Target, adhesin domain-containing protein from Thermus scotoductus: MWSPWWDPGAGKRRHEELLLEAEGGGVVLEGGIPVYRVSLGEGRLRVPEGAEVLLLAKGSHVELAGVLLKGRALGANLEGDGLLGLDLALSGGNLEAGLFLRDGEHRLEVRAGNAELRFLPGSDLEVEAQVRLGGLEVAGPWRQVAAPGGRRWSLGEGKAKLGARVAMGNLELEA

Starting minibinder: MMKLKRKFISKDGAEITIEFRENEDNPGEIGSVNFDIESDTEVDYDEVIEFGEEVAEEFRRRAQ

The two are predicted to dock like this:
Amino acid sequence: MWSPWWDPGAGKRRHEELLLEAEGGGVVLEGGIPVYRVSLGEGRLRVPEGAEVLLLAKGSHVELAGVLLKGRALGANLEGDGLLGLDLALSGGNLEAGLFLRDGEHRLEVRAGNAELRFLPGSDLEVEAQVRLGGLEVAGPWRQVAAPGGRRWSLGEGKAKLGARVAMGNLELEA
Amino acid sequence: MMKLKRKFISKDGAEITIEFRENEDNPGEIGSVNFDIESDTEVDYDEVIEFGEEVAEEFRRRAQ
């Protein structure tokens, strides 16, 4: 068995976006050594640290680590560890995520659900948070930034930007 | 401290329970929400949000 025949022609793209579809099952994705194996009921997928993942999840439990997470989830429970980016729409379900944000623009929209965002030491961001029907809790060494409604907080120099909106649910920002 | 809990059964039979709790530091305002959805089928989250808005309106009326 010779292993080096995999397609080097894909070398024109260094960090391709990975599509992950999950429906009605448990999936674990870890940044690091790339190993691609995914099943609808269970799965563990290893990708390079900092890979961009496009998630399309329905009725599932998904764990992700060390990636930039993008996508949509419906009725899903998502757990993140050391996420390097976030651009996610969640319609029903919960997000618990450890984030390490230092640049870029990030977005979280939750229609009916809860989100707990834990910002790792060294995160460097400004977050604008809005909760319509529910509660917002902000804990840790945040500096509140002058803004209408007092809905902005920062860590470090505020180099990354995060917009977080929850229509119905609770949002926690911990650092 | 005021709490308001309401239950709704969706068109597809999903059982949706929403409870708003008053903000302890700002009486009359919603401070948190607990909700539970039990369904054998895919949930229509537009219905869930619409129900939540109705309960929130009732919550605010009672807080006056």

All structures and outcomes here are computed predictions, and none has been measured in an experiment.

## Variant 1: E42L

What does E42L, in a binder loop, do to the starting design?

Prediction: Computed binding goes down, so the starting design remains the baseline. Leucine lies against target L74 just as glutamate does, which suggests that a more hydrophobic side chain gains little here.

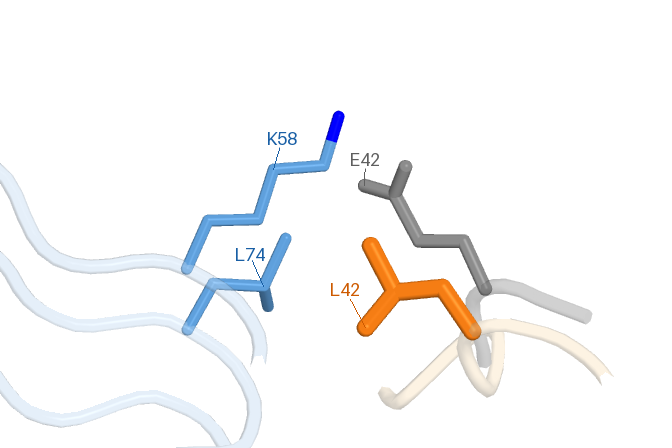
E42L near target K58 and L74, with the old side chain in gray, the new one in orange and target residues in blue. In every panel, a dashed line is a polar contact in that particular model; the discussion ignores those that don't recur across predictions.

## Variant 2: V33I

How does V33I fare in the binder's third strand?

Prediction: It is a poorer predicted binder. Isoleucine keeps valine's contacts with target G134 and G169 and the backbone hydrogen bond to target N170. It also reaches target M168, but binder I49 loses that contact, so the extra bulk may crowd the interface.

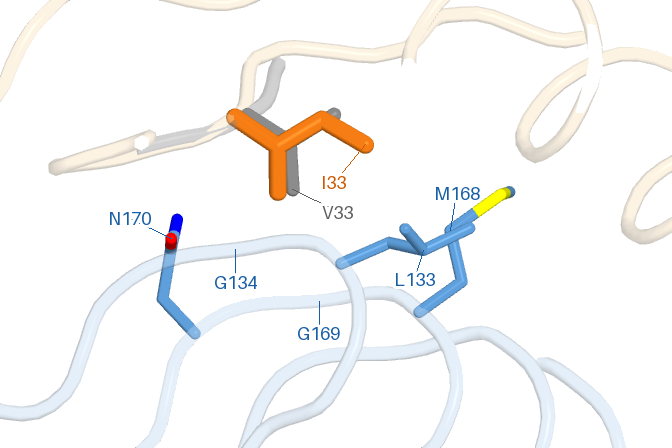
V33I beside target G134, M168, G169 and N170.

## Variant 3: Y45M and D46I

What follows from Y45M and D46I together in the binder's helix?

Prediction: Predicted binding is much weaker. Methionine still covers target S91 and G92, but both it and binder E42 lose target L74. Isoleucine cannot keep aspartate's salt bridge to target R111. Either swap could account for the drop.

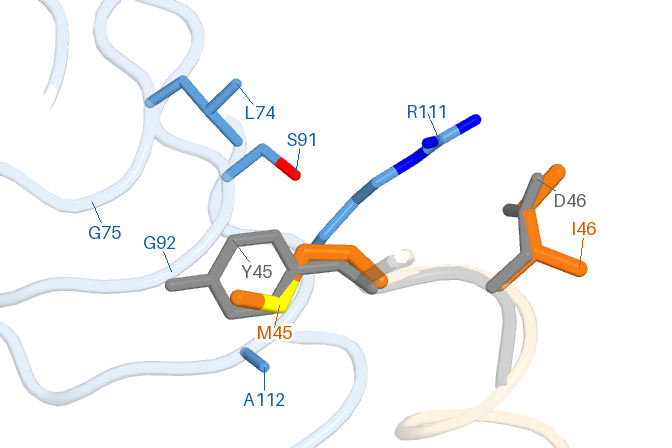
Y45M and D46I with target L74, S91, G92 and R111.

## Variant 4: E42W

What happens when E42W puts a large ring in the binder loop?

Prediction: The predicted effect is negative. Tryptophan gives up glutamate's contact with target L74 and only grazes target K58, apparently finding no surface to settle on.

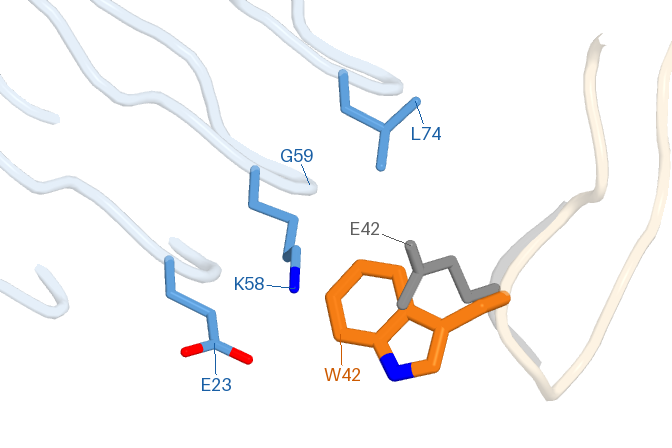
E42W near target E23, K58 and L74.

## Variant 5: D46S

Does D46S in the binder's helix make a difference?

Prediction: Predicted binding is essentially unchanged, and the baseline keeps D46. The salt bridge to target R111 becomes a hydrogen bond, so a neutral polar partner seems sufficient for this arginine.

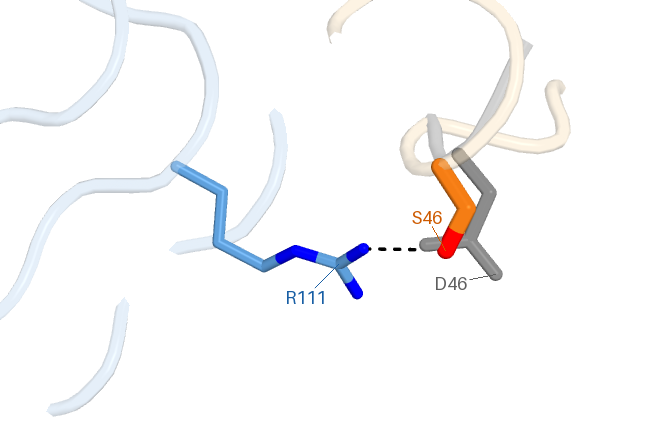
D46S beside target R111.

## Variant 6: F35I and D46Q

How does the binder respond to F35I in its third strand plus D46Q in its helix?

Prediction: Computed binding stays about level, and neither swap is kept. Isoleucine retains phenylalanine's contacts with target A112 and M168 but no longer reaches G113. Glutamine replaces the salt bridge to target R111 with a hydrogen bond, as serine does.

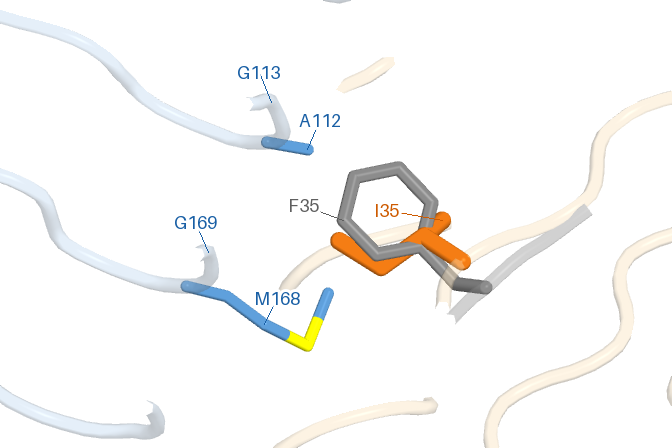
F35I with target A112, G113 and M168.

## Variant 7: V33N and Y45T

What do the polar swaps V33N and Y45T do to the binder?

Prediction: Predicted binding is greatly reduced. Asparagine hydrogen-bonds to the backbone of target L133 but loses G134, while threonine leaves target L74 and only skims S91 and G92. Binder V48 takes over from I49 against target M168. Lost packing may outweigh the new hydrogen bond.

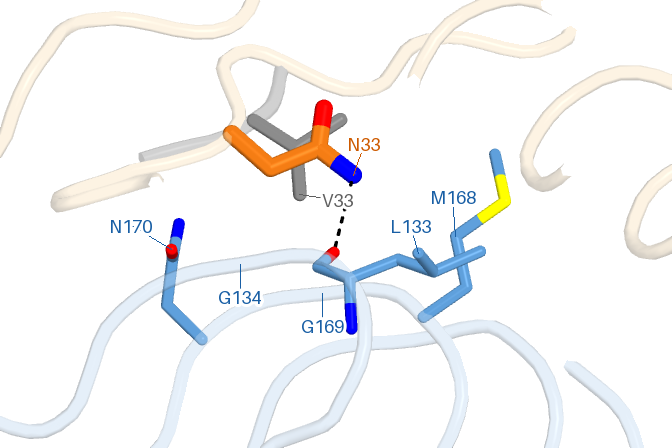
V33N among target L133, G134, G169 and N170.

## Variant 8: F35Y and Y45H

What if the binder's rings change through F35Y and Y45H?

Prediction: Computed binding goes down. The new tyrosine adds hydrogen bonds to the backbone of target A112 and G113, and histidine bonds to target S91. However, position 45 loses target L74, and binder I49 loses target M168. Polar groups must shed water to pair, so added hydrogen bonds need not repay lost hydrophobic contact.

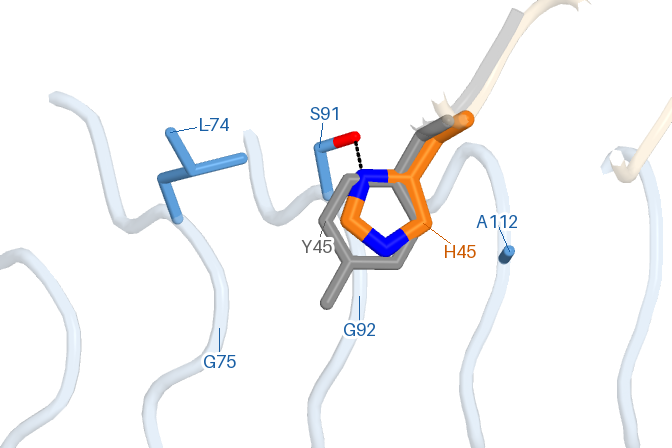
Y45H beside target L74, S91 and G92.

## Variant 9: G31A

What is the effect of G31A, which adds a methyl group to the binder's third strand?

Prediction: Predicted binding is weaker. Glycine and alanine both make only faint contact with target G134 and G135, so the contacts do not explain the result.

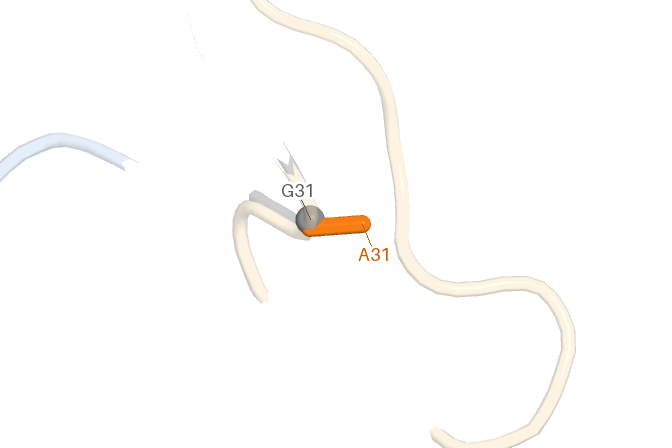
G31A, with no target residue close enough to be drawn.

## Variant 10: V33A and F35I

How do V33A and F35I, both smaller side chains on the binder's third strand, fare together?

Prediction: Predicted binding is improved, and this variant becomes the baseline. Alanine lets go of target G134 but keeps G169 and the backbone hydrogen bond to N170. Isoleucine holds target A112 and M168, and binder F20 now reaches M168 too.

Smaller side chains may let the strand settle better on this glycine-rich surface. F35I also appears in the neutral variant 6, which hints at a role for V33A, but neither swap is tested alone.

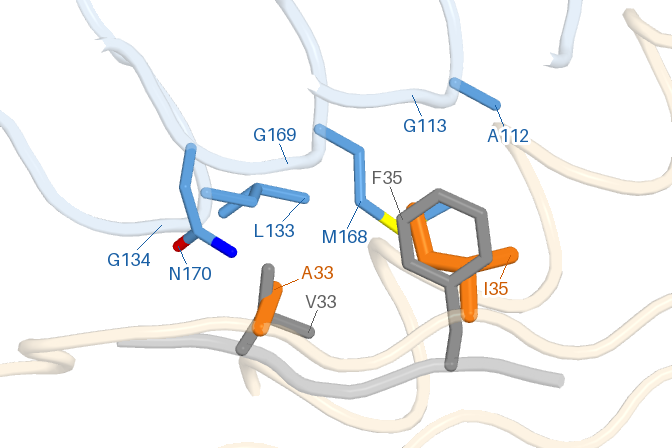
V33A and F35I with target A112, G134, M168, G169 and N170.

## Variant 11: Y45F

What does Y45F, which removes a hydroxyl from the binder's helix, do to the new baseline?

Prediction: The predicted effect is negative. Phenylalanine meets target L74, S91, G92 and A112, just as tyrosine does in this baseline. The hydroxyl appears to matter, though the contacts do not show why.

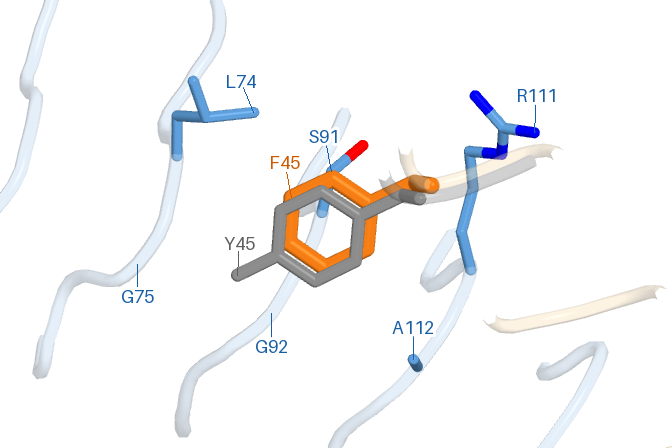
Y45F against target L74, S91, G92 and A112.

## Variant 12: I35M and D46E

What comes of lengthening binder side chains with I35M and D46E?

Prediction: The variant is a poorer predicted binder. Methionine keeps target A112 and M168 and adds G113, while glutamate preserves the salt bridge to target R111. The contacts offer no clear cause, although flexible side chains can cost more to hold still.

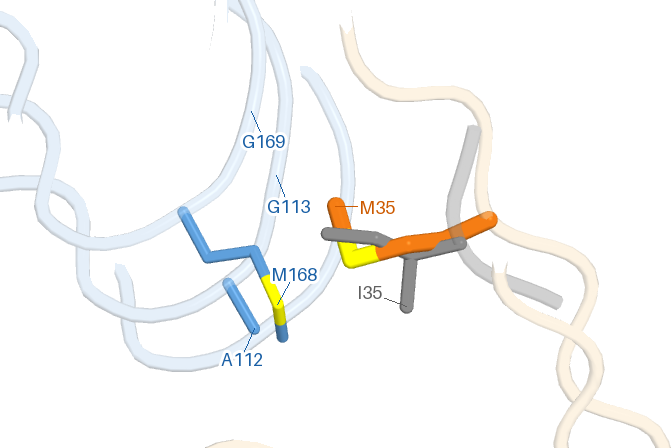
I35M near target A112, G113 and M168.

## Variant 13: A33E

How does A33E, a charged swap in the binder's third strand, turn out?

Prediction: Computed binding goes down sharply. Glutamate keeps the contact with target G169 and the backbone bond to N170, and it reaches M168, but binder I35 loses target A112. A long, charged side chain probably fits poorly in this close, largely nonpolar spot.

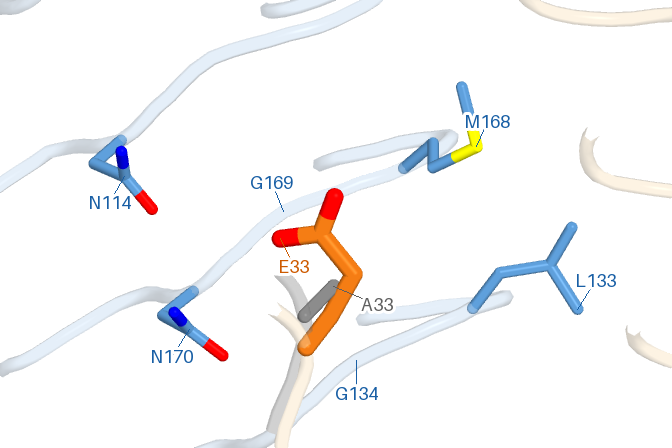
A33E among target N114, M168, G169 and N170.

## Variant 14: I30Q and S32Q

What happens with I30Q in a binder loop and S32Q in the adjoining strand?

Prediction: Predicted binding is far weaker. Binder Q30 trades isoleucine's packing against target L133 and G134 for a hydrogen bond to the backbone of target R132. Position 32 stays at the fringe of the interface, and binder Y45 loses target L74. The lost packing is a plausible cause, but the swaps cannot be separated.

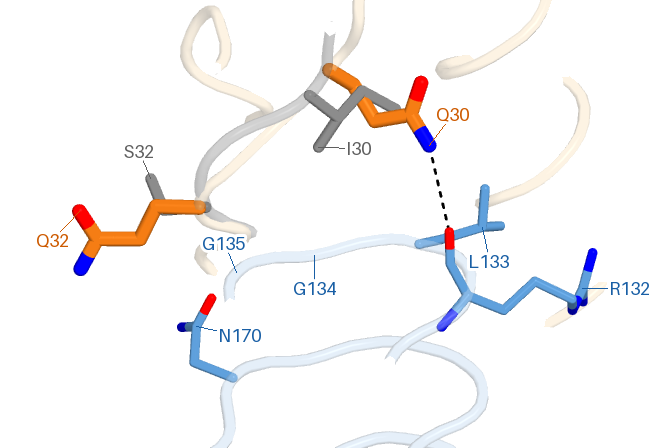
I30Q and S32Q near target R132, L133, G134 and G135.

## Variant 15: E42G and E53A

What if the binder sheds charge through E42G in a loop and E53A in the helix?

Prediction: Predicted binding is reduced. In this baseline, binder E42 forms a salt bridge with target K58 and leans on L74, whereas glycine makes no lasting contact. Alanine gives up the salt bridge to target R132 and only brushes L133. Either loss may contribute.

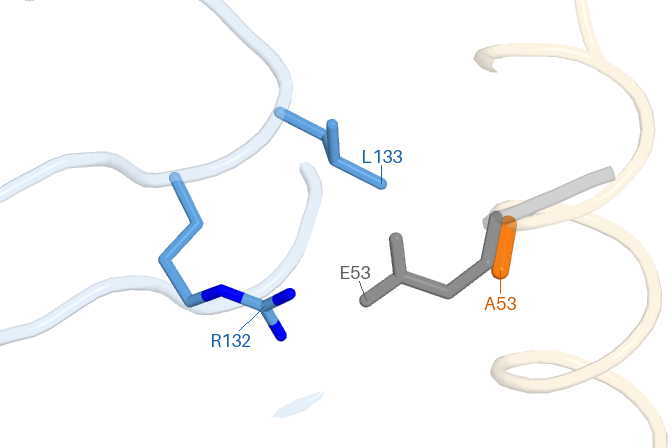
E53A beside target R132 and L133.

## Variant 16: E42Q and Y45K

How does the binder fare with E42Q in the loop and Y45K in the helix?

Prediction: The predicted effect is strongly negative. No reliable bound arrangement emerges, so the new contacts are unknown. The swaps remove the charge that pairs with target K58 and the ring that covers target L74, S91, G92 and A112, which may unsettle this end of the interface.

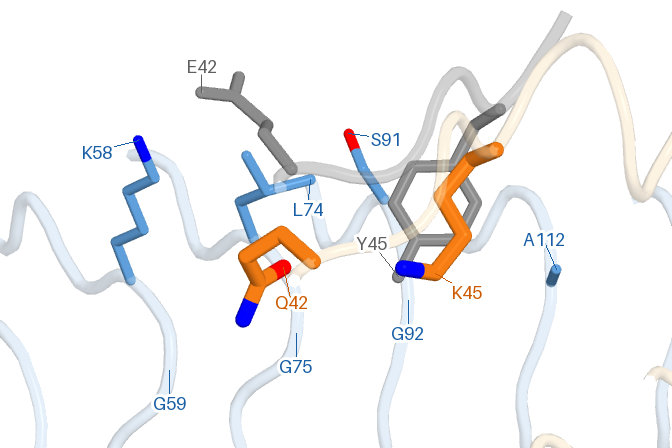
E42Q and Y45K with target K58, L74, S91 and G92.

## Variant 17: I30L and E53V

What results from the binder loop swap I30L combined with E53V in the helix?

Prediction: Computed binding goes down. Leucine keeps target L133 but misses G134, and valine cannot form the salt bridge to target R132. Variant 15 also loses that bridge, but in both cases a second swap leaves its share uncertain.

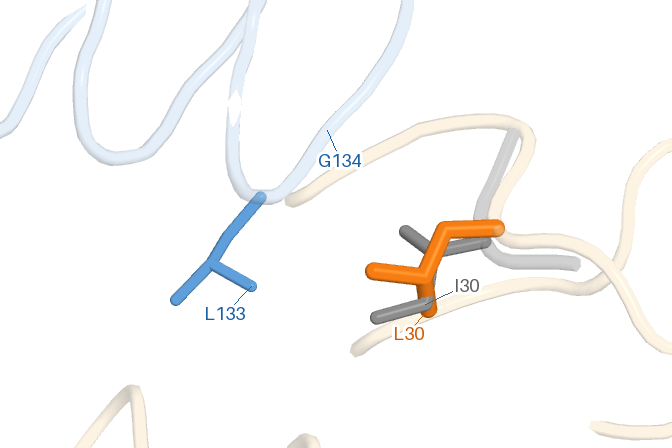
I30L against target L133 and G134.

## Variant 18: V48F and I49W

What do the aromatic swaps V48F and I49W do in the binder's helix?

Prediction: This is a much poorer predicted binder. In the baseline, binder I49 rests on target M168, and V48 lies at the edge of target A112 and M168. The variant cannot be placed on the target with confidence, so crowding by the rings is only a possible explanation.

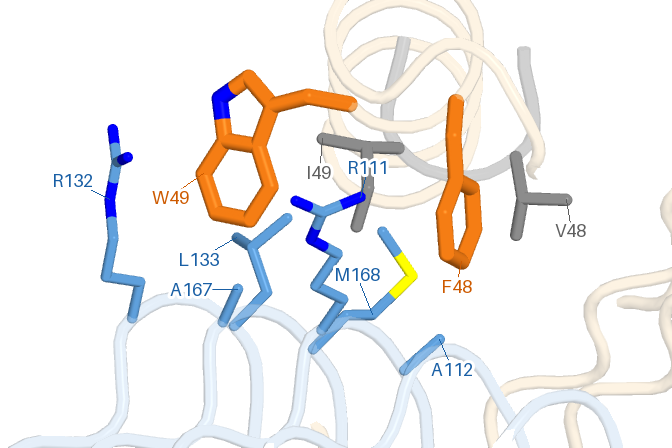
V48F and I49W near target R111, A112, A167 and M168.

## Variant 19: I49M

What does the unbranched side chain of I49M do in the binder's helix?

Prediction: Predicted binding is stronger, and the swap joins the baseline. Where isoleucine meets only target M168, methionine also lies against target R111 and A167. Its slim, flexible chain probably extends the packing without the bulk of a ring.

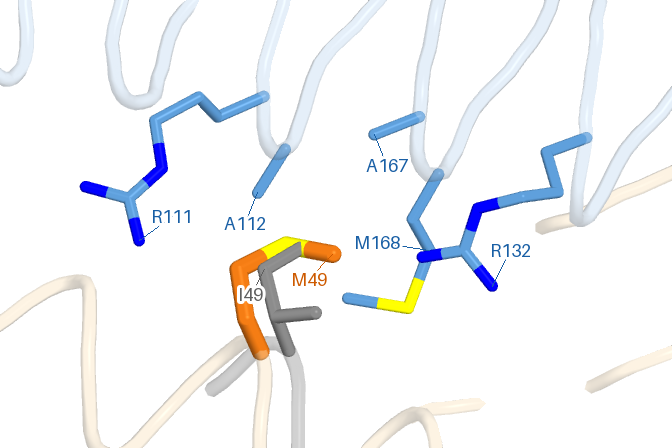
I49M with target R111, A167 and M168.

## The best design

The best design carries V33A, F35I and I49M. Its predicted binding is much stronger than that of the starting design, and its interface is modelled with confidence.

Final minibinder: MMKLKRKFISKDGAEITIEFRENEDNPGEIGSANIDIESDTEVDYDEVMEFGEEVAEEFRRRAQ

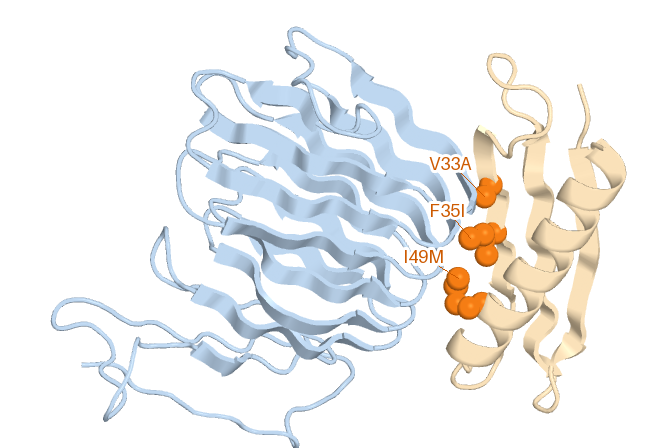
The final complex, with the target in pale blue, the binder in pale orange and the side chains from V33A, F35I and I49M as orange spheres.

## What this target wants from a binder

The predictions favor a compact strand against the target's glycine-rich surface. Binder A33 sits on target G169 and makes a backbone hydrogen bond to N170, and it does best paired with I35, which covers target A112 and M168. Binder I18, F20 and M49 complete a hydrophobic cluster around target M168, while binder F20, I30 and A56 meet target L133.

Tyrosine is favored at binder position 45, over target L74, S91 and G92: every variant that replaces it is a poorer predicted binder, even with phenylalanine. Acidic binder residues E42, D46 and E53 pair with target K58, R111 and R132, respectively, although a neutral hydrogen-bonding side chain does about as well at 46.

The predictions disfavor larger or charged side chains at binder position 33, hydrophobic replacements at 42 and alanine in place of G31. Paired swaps also caution against a polar residue at 30, losing the charge at 53, and bulky rings at 48 and 49. Across these variants, computed binding goes down when nonpolar packing at L74 or L133 of the target is given up, even where new hydrogen bonds form.